# A nanobody on the helical face of a DUF86 domain: design review

The target was a DUF86 domain-containing protein from Pseudomonadota, and the binder was a nanobody (VHH) of 124 residues. The site poses a mixed chemical problem. Much of it is a greasy surface made by helices, which rewards nonpolar side chains that fit closely. Beside it runs a polar loop with an exposed acid, and a second acid sits on the helical side. A binder has to cover the greasy part without burying charge badly, and answer the acids without repelling them.

All structures and outcomes here are computed, not measured: the effect of each substitution was inferred from how a structure prediction model scored the interface. Whether any of these designs binds in reality is unknown.

Target sequence: MPPKGILRARAYVEHILAAAERIRLYTARLSEDEFRASSMTQDAVIRNLEVIGEACRNILRHHPDFAAAHPDIPWRSPYEMRNALAHAYFAVDLATTWQTIQTDLPAFAALVSALLPEPP

Starting nanobody sequence: QVQLVESGGGLVQPGGSLRLSCAASGFTSDNYFMGWFRQDPGKEREFVAALSVKRGVTAYADSVKGRFTISRDNAKNTLYLQMNNPKPEDTAVYYCARGDGGILLHLPEKYDYWGQGTQVTVSS

Modelled complex:
């Protein structure tokens, strides 16, 4: 049985993966122009980027040994990205957000999925 | 003393293929990403593809998905970009790069080391 700290850290990894999958599903049938035209979809994407960022921050704060065991994973980047998006009171950079969720986020999800045990 | 040296550029016909290589040396860990970028004169560098060295996770720009493949030979510490079905718009100087990682793999400012570039020209 893994230590309790590893189980709790893996729960945050599961939250990250779930939020990344929601973003994929919400945008799967959209063009960038359709994304830019839908404030509801934009809000849903930003909300899930917040979930990802907070989960990464919680791993860093509460499970620093787990984070240190996987130094190839950029645990600070999703939280720092989320803070930049949240602090842009006048405009979200929608082009950067779109490229991030289409290109970078799937790669990050693949990195962190390796931290969960394989299903039987 | 990190060094990145690209090779394999040249002239290619549309619909043909070309493989770029990037020999990497001076690295002491595998906790990094490597990537390919391209640039026309007077323009910003454009993301092409990236690969996590430790886990083999890849990312591609939409403009090259399904045509280009990034890969790495761990024994030779060499990064490749296989360019299948190139188009005239793929004409550019191609750069190999390395960064310590981050979620934003498509941004050139996240990469700390760069090669000198190799020219790829796709005939019209």
């Amino acid at each position: 049985m893994p230590p309790k700290g590893i189980l709790r850290a893996r729960a945050y990894v599961e939250h990250i993966l779930a939020a990344a999958e929601r973003i994929r599903l919400y945008t799967a049938r959209l063009s960038e122009d359709e994304f830019r035209a839908s404030s509801m979809t934009q809000d849903a994407v930003i909300r899930n980027l917040e979930v990802i960022g907070e989960a990464c921050r919680n791993i860093l704060r509460h499970h620093p040994d787990f984070a240190a065991a996987h130094p190839d994973i950029p645990w600070r980047s999703p939280y720092e990205m989320r803070n930049a998006l949240a602090h842009a009171y006048f405009a979200v950079d929608l082009a950067t957000t779109w490229q991030t969720i289409q290109t970078d986020l799937p790669a990050f999800a693949a990195l962190v999925s390796a931290l969960l045990p394989e299903p039987p | 003393q990190v060094q990145l040296v690209e090779s394999g550029g040249g002239l290619v016909q549309p619909g043909g293929s070309l493989r770029l290589s990037c020999a990497a040396s001076g690295f002491t860990s595998d906790n990094y990403f490597m990537g390919w970028f391209r640039q026309d004169p007077g323009k910003e560098r454009e993301f092409v593809a990236a690969l996590s060295v430790k886990r083999g996770v890849t990312a591609y720009a939409d403009s090259v998905k399904g045509r280009f493949t990034i890969s790495r030979d761990n024994a030779k510490n060499t990064l490749y970009l296989q360019m299948n079905n190139p188009k005239p718009e793929d004409t550019a100087v191609y750069y190999c790069a390395r960064g310590d990682g981050g979620i934003l793999l498509h941004l050139p400012e996240k990469y700390d080391y760069w090669g000198q570039g190799t020219q790829v020209t796709v005939s019209s």

Numbering is sequential along each chain, not an antibody scheme. In the starting model, the binder's CDR1 residue Phe33 lay against target Leu111, and CDR2 Val57 covered target Ala107, Ala110 and Leu111. Binder Lys54 and Arg55 both formed salt bridges with target Asp72. From CDR3, Ile103 sat among target Ser77, Pro78, Met81 and Phe108, while His106 hydrogen-bonded to target Asp104. This design was the first baseline.

## The CDR3 tip along Pro74, Ser77 and Met81

The first variant carried Leu104→Phe. In CDR3 of the baseline, Leu104 rested on target Thr100. Affinity after Leu104→Phe was predicted to stand far above that of the baseline. Phe104 now lay against target Met81 instead, and a flat aromatic ring against a flexible, nonpolar methionine is a plausible source of the gain. The substitution was carried forward.

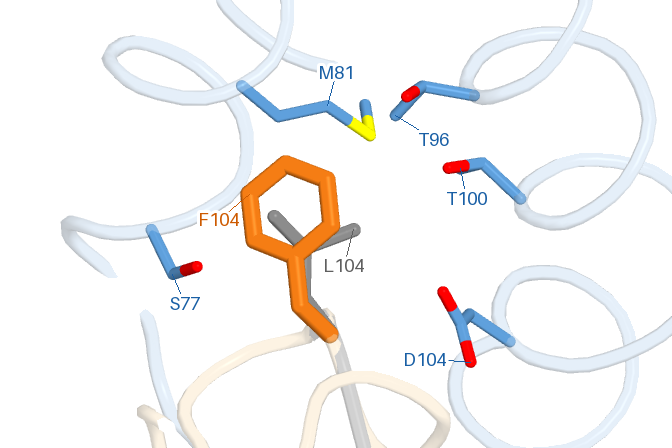
Leu104→Phe in close-up, with the old side chain in gray, the new one in orange and target residues including Ser77, Met81, Thr100 and Asp104 in blue. Dashes in these pictures mark polar contacts in a single prediction; the text follows the consensus of the predictions, so the two can differ.

The next variant combined Phe33→Leu in CDR1 with Gly102→Asp in CDR3. Phe33 packed against target Leu111, and Gly102 only grazed target Pro74 and Ser77. With the pair in place, binding was predicted to weaken greatly. The nanobody settled in a different pose, and neither Leu33 nor Asp102 kept a steady contact with the target. The pair cannot be separated from this result alone, so the cause stayed open and the baseline was kept.

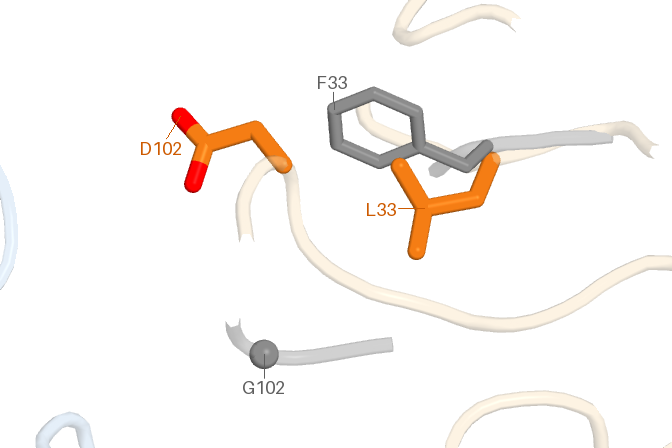
Phe33→Leu and Gly102→Asp, with the old binder laid onto the new pose and no target residue close enough to be drawn.

Gly102→Glu came next as a single substitution, replacing the same glycine at the edge of Pro74 and Ser77. Once it was in the sequence, affinity was predicted to be far lower. The model gave no pose that could be trusted, so there are no new contacts to read. The likely difficulty was a bulky negative charge introduced where there had been no side chain, close to a loop that carries an acid of its own, Asp72. The baseline did not change.

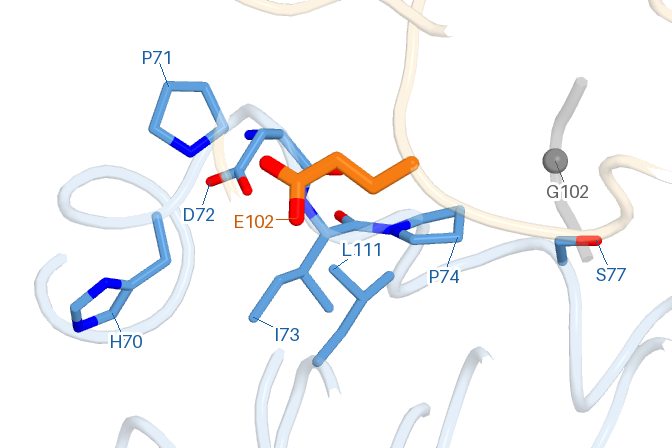
Gly102→Glu, with the variant laid onto the earlier design's pose near target residues including Asp72, Pro74 and Ser77.

Another variant paired Asn31→His in CDR1 with Gly102→Ala. Asn31 packed on target Pro71 and Asp72, and Gly102 had its usual slight touch on Pro74 and Ser77. Affinity after the two substitutions was predicted to stand below that of the baseline, though not by the wide margin of the previous two variants. Both new residues touched the same target residues as the old ones, so the contacts do not explain the loss, and it cannot be assigned to either change. The baseline stayed.

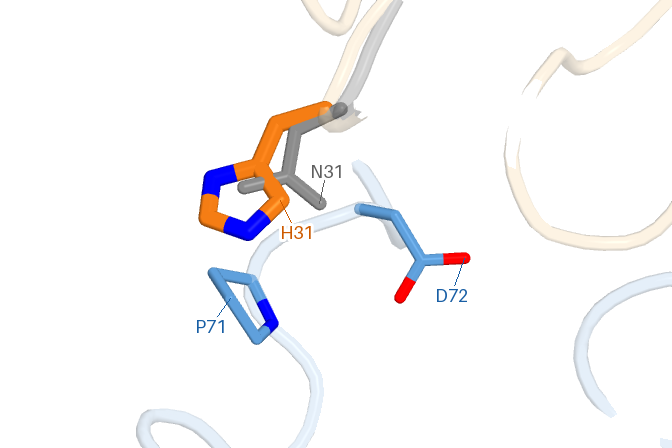
Asn31→His in close-up against target Pro71 and Asp72.

Gly102→Asn was then combined with Ile103→Trp. Gly102 still only brushed Pro74 and Ser77, while Ile103 packed on target Ser77, Pro78, Met81 and Phe108 and made a backbone hydrogen bond to Ser77. With both substitutions, binding was predicted to improve. Trp103 kept that hydrogen bond and spread further, adding contacts with Ile52, Pro74, Thr100 and Leu105, whereas Asn102 touched no more than the glycine had. The larger aromatic surface probably helped, but the share due to Asn102 is unknown. Both were carried forward.

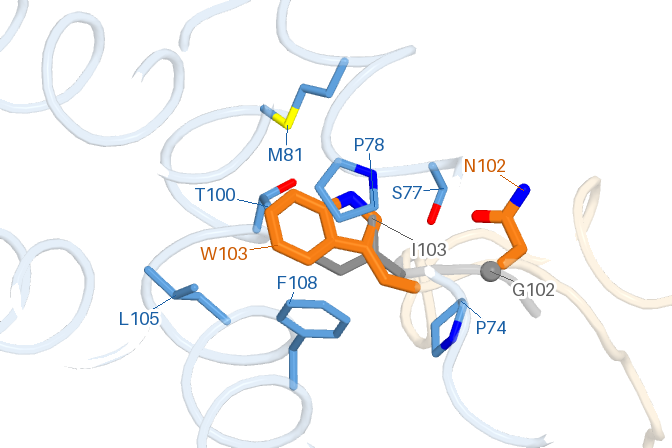
Ile103→Trp and Gly102→Asn in close-up, with target residues including Pro74, Ser77, Met81 and Phe108.

## The CDR2 flank between Asp72 and Ala107

Thr58→Ile changed a CDR2 residue that made only slight contact with target Ala107. Once it was in the sequence, affinity was predicted to be far lower. No reliable pose emerged, and the thin contact that Thr58 had made does not explain so large a drop. The baseline kept its threonine.

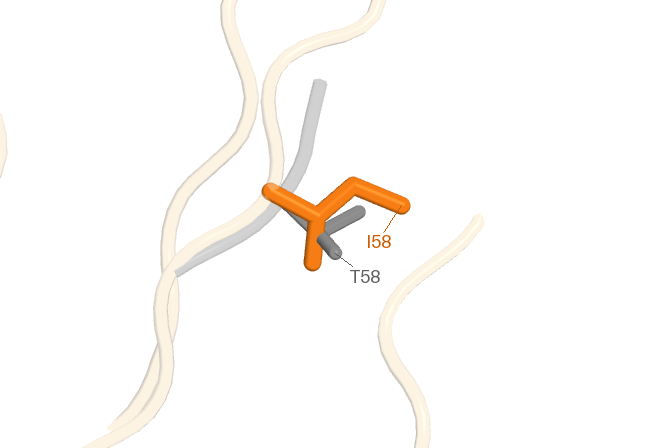
Thr58→Ile, with the variant laid onto the earlier design's pose and no target residue close enough to be drawn.

Arg55→Lys was tested together with Phe104→Ile. In the baseline, Arg55 held a salt bridge with target Asp72, a hydrogen bond to His70 and a packing contact with Leu111; Phe104 lay on Met81. Affinity after this pair was predicted to stand far below that of the baseline. Lys55 kept the salt bridge and the Leu111 contact but lost the bond to His70. Ile104 moved to Thr100, and the neighboring Trp103 lost its contacts with Pro74 and Thr100. The losses at both positions fit the result, but their shares cannot be divided. The baseline was unchanged.

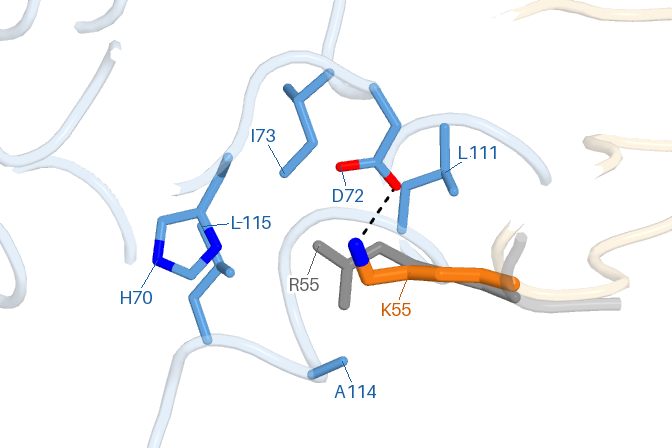
Arg55→Lys in close-up, with target residues including His70, Asp72 and Leu111.

## The loop edge at 101 and 102, and Phe33 on Leu111

Gly101→Arg altered another CDR3 glycine that just reached target Pro74 and Ser77. With Gly101→Arg, binding was predicted to hold steady. Arg101 packed on Pro71, Asp72 and Pro74 and hydrogen-bonded to the backbone of Pro71, and binder Arg55 gained a contact with Ile73. These additions brought no predicted gain, perhaps because a long, flexible side chain pays a price for being held in place. It was not carried forward.

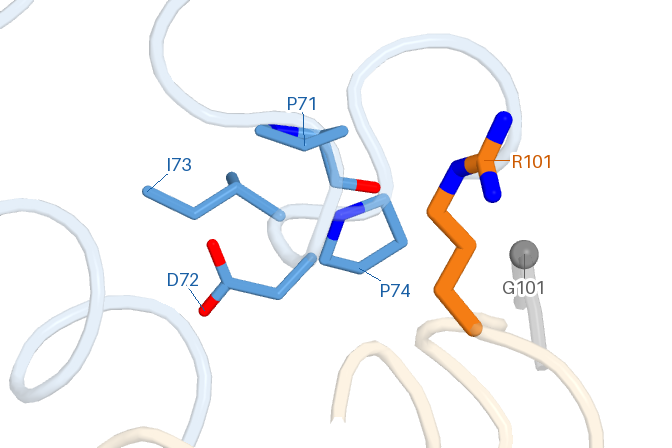
Gly101→Arg in close-up, with target Pro71, Asp72, Ile73 and Pro74.

Phe33→Lys returned to the CDR1 residue that packed on target Leu111. Once it was in the sequence, affinity was predicted to be far lower, and no dependable pose was found. A charged side chain is a poor replacement for an aromatic one beside a leucine, which is the likely reason. The baseline kept Phe33.

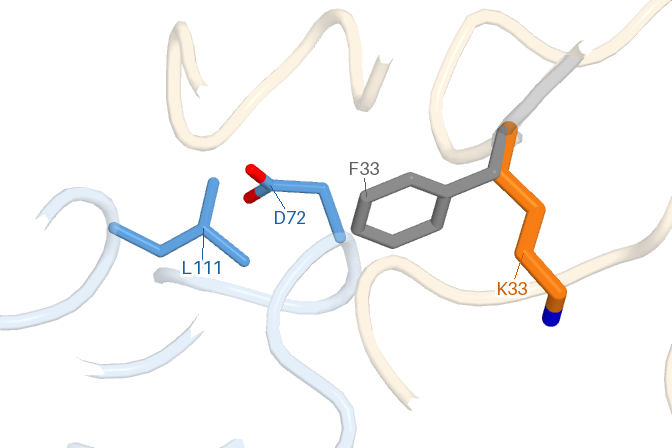
Phe33→Lys, with the variant laid onto the earlier design's pose near target Asp72 and Leu111.

Asn102→Asp changed the residue now lying lightly against Pro74 and Ser77. Affinity after this substitution was predicted to stand far below that of the baseline, again without a trustworthy pose. Asparagine and aspartate are almost the same size, so the added negative charge is the likely cause, in keeping with the glutamate result at this position. Asn102 stayed.

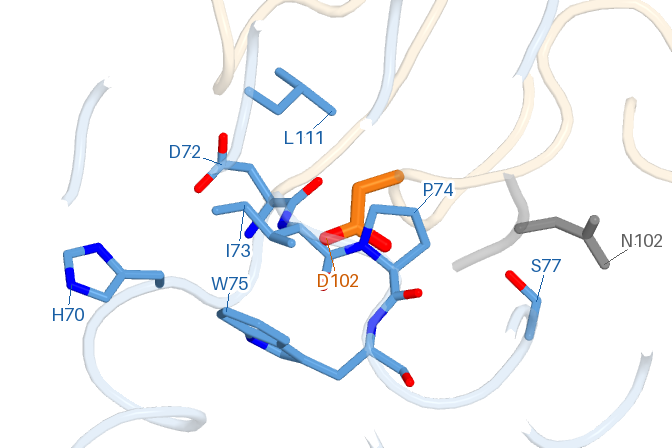
Asn102→Asp, with the variant laid onto the earlier design's pose near target residues including Asp72, Pro74 and Ser77.

## The aromatic pair at 103 and 104

Asn31→Ser was combined with Phe104→Trp. Asn31 packed on target Pro71 and Asp72, and Phe104 on Met81. With the two substitutions, binding was predicted to hold steady. Ser31 kept only Asp72, while Trp104 touched Ser77, Met81 and Thr100 and hydrogen-bonded to Thr100. A loss at one position may have offset a gain at the other, but the pair does not settle it. The baseline stood.

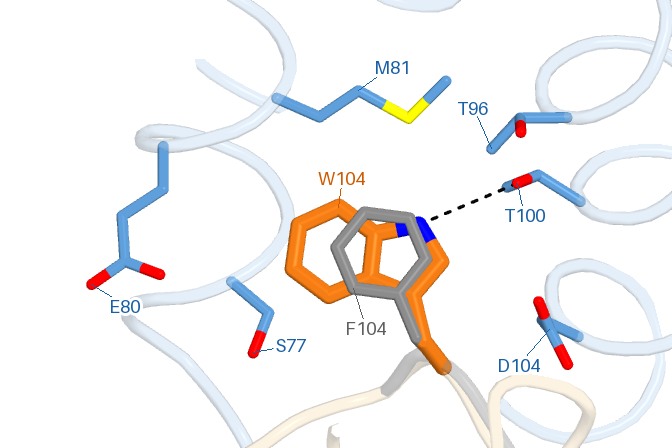
Phe104→Trp in close-up, with target residues including Ser77, Met81 and Thr100.

Gly101→Asp placed an acid at the glycine that skimmed Pro74 and Ser77. Once it was in the sequence, affinity was predicted to be unchanged. Asp101 formed a hydrogen bond to Ser77, but the backbone hydrogen bond from Trp103 to the same serine disappeared. One polar contact seems to have been traded for another. The glycine was retained.

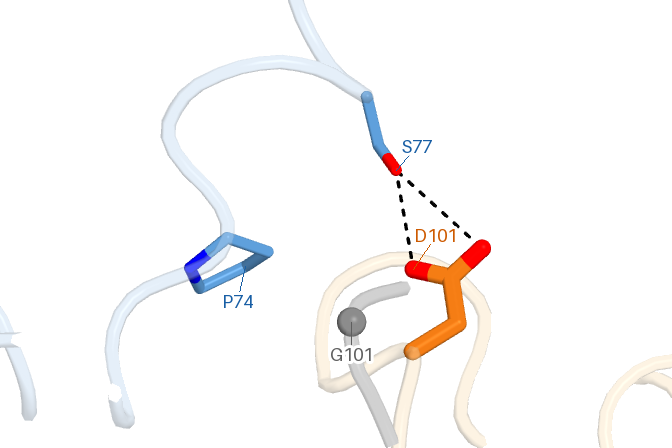
Gly101→Asp in close-up, with target Pro74 and Ser77.

Trp103→Phe tested the broad CDR3 contact that ran from Ile52 and Pro74 across to Phe108. Affinity after Trp103→Phe was predicted to stand level with that of the baseline. Phe103 gave up Ile52 and Pro74, touched Asp104, and kept the other contacts along with the backbone hydrogen bond to Ser77. An aromatic ring of either size appears able to fill this place. Trp103 remained in the baseline.

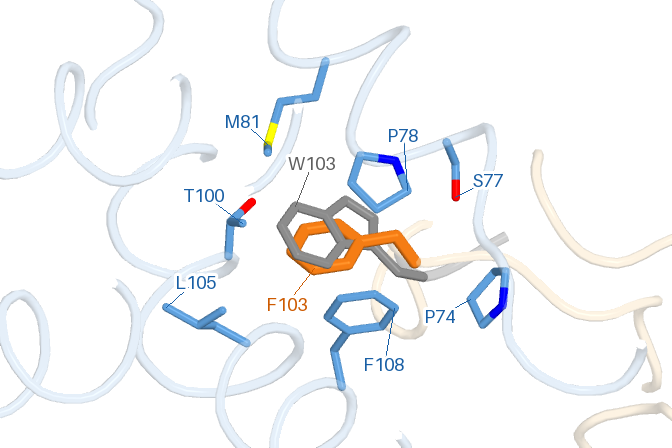
Trp103→Phe in close-up, with target residues including Ser77, Pro78, Met81 and Phe108.

## The base of CDR3 and the charge facing Asp72

Gly99→Leu changed a residue near the start of CDR3 that had no steady contact with the target. With Gly99→Leu, binding was predicted to improve. Leu99 did not touch the target steadily either, so the contacts give no reason. An effect within the nanobody itself is possible but was not shown. The substitution was carried forward.

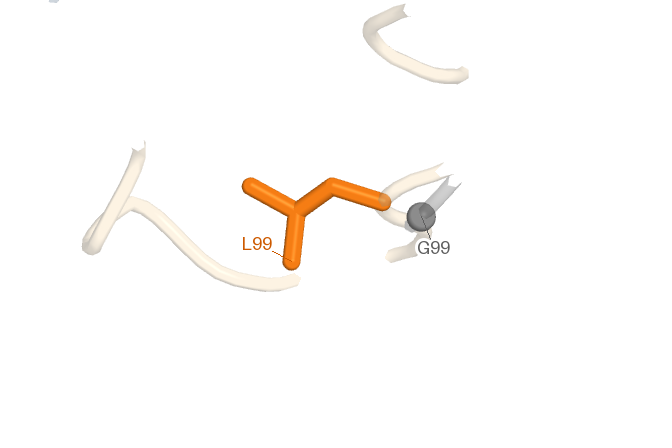
Gly99→Leu in close-up, with no target residue close enough to be drawn.

Arg55→Glu was paired with Phe104→Asp. Arg55 still bridged to Asp72, hydrogen-bonded to His70 and packed on Leu111, and Phe104 still lay on Met81. Once both were in the sequence, affinity was predicted to be far lower. Glu55 kept Leu111 but put a negative charge near Asp72, Asp104 did the same near the target's own Asp104, and Trp103 lost Ile52. Repulsion between like charges is the likely reason, though the two sites cannot be weighed separately. The baseline was kept.

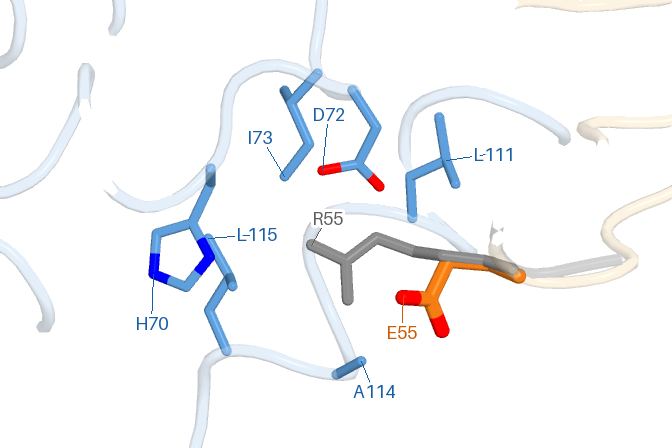
Arg55→Glu in close-up, with target residues including His70, Asp72 and Leu111.

The best design overall was therefore the starting nanobody with Gly99→Leu, Gly102→Asn, Ile103→Trp and Leu104→Phe, predicted to bind far better than the start.

Final nanobody sequence: QVQLVESGGGLVQPGGSLRLSCAASGFTSDNYFMGWFRQDPGKEREFVAALSVKRGVTAYADSVKGRFTISRDNAKNTLYLQMNNPKPEDTAVYYCARLDGNWFLHLPEKYDYWGQGTQVTVSS

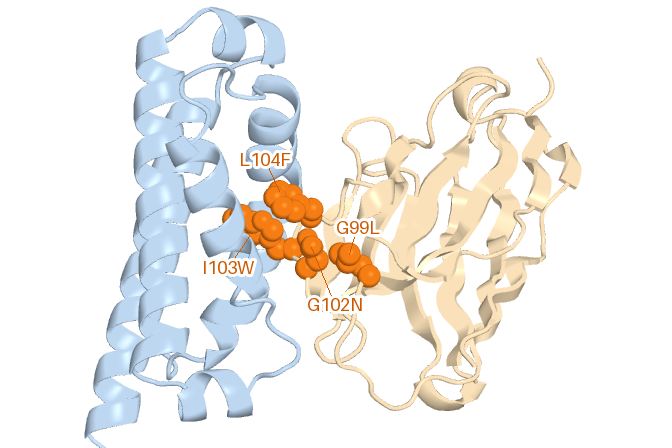
The whole final complex, with the target in pale blue, the binder in pale orange and the side chains that differ from the start shown as orange spheres.

## What this site asks of a binder

The predictions favor large aromatic side chains at binder positions 103 and 104, facing the target's helices around Ser77, Met81 and Phe108. At 103, tryptophan and phenylalanine were predicted to be equivalent. At 104, phenylalanine was clearly preferred to leucine; tryptophan looked tolerable, although it was tried only alongside another change. Isoleucine and aspartate at 104 appeared only in pairs that fared badly.

At position 33, the predictions favor keeping phenylalanine against Leu111 and avoiding lysine; leucine was never tested alone. At 55, they favor arginine, which can answer Asp72 and also reach His70. Lysine and glutamate both came in losing pairs, so the case for arginine is sound chemistry but not isolated proof.

Position 102 is best kept free of negative charge: glutamate and aspartate each failed there as single substitutions, while asparagine was accepted alongside Trp103. Position 101 was more forgiving, since arginine and aspartate both left the prediction unchanged. Thr58 is best left alone, and leucine at 99 is worth keeping, though in both cases the reason is unresolved.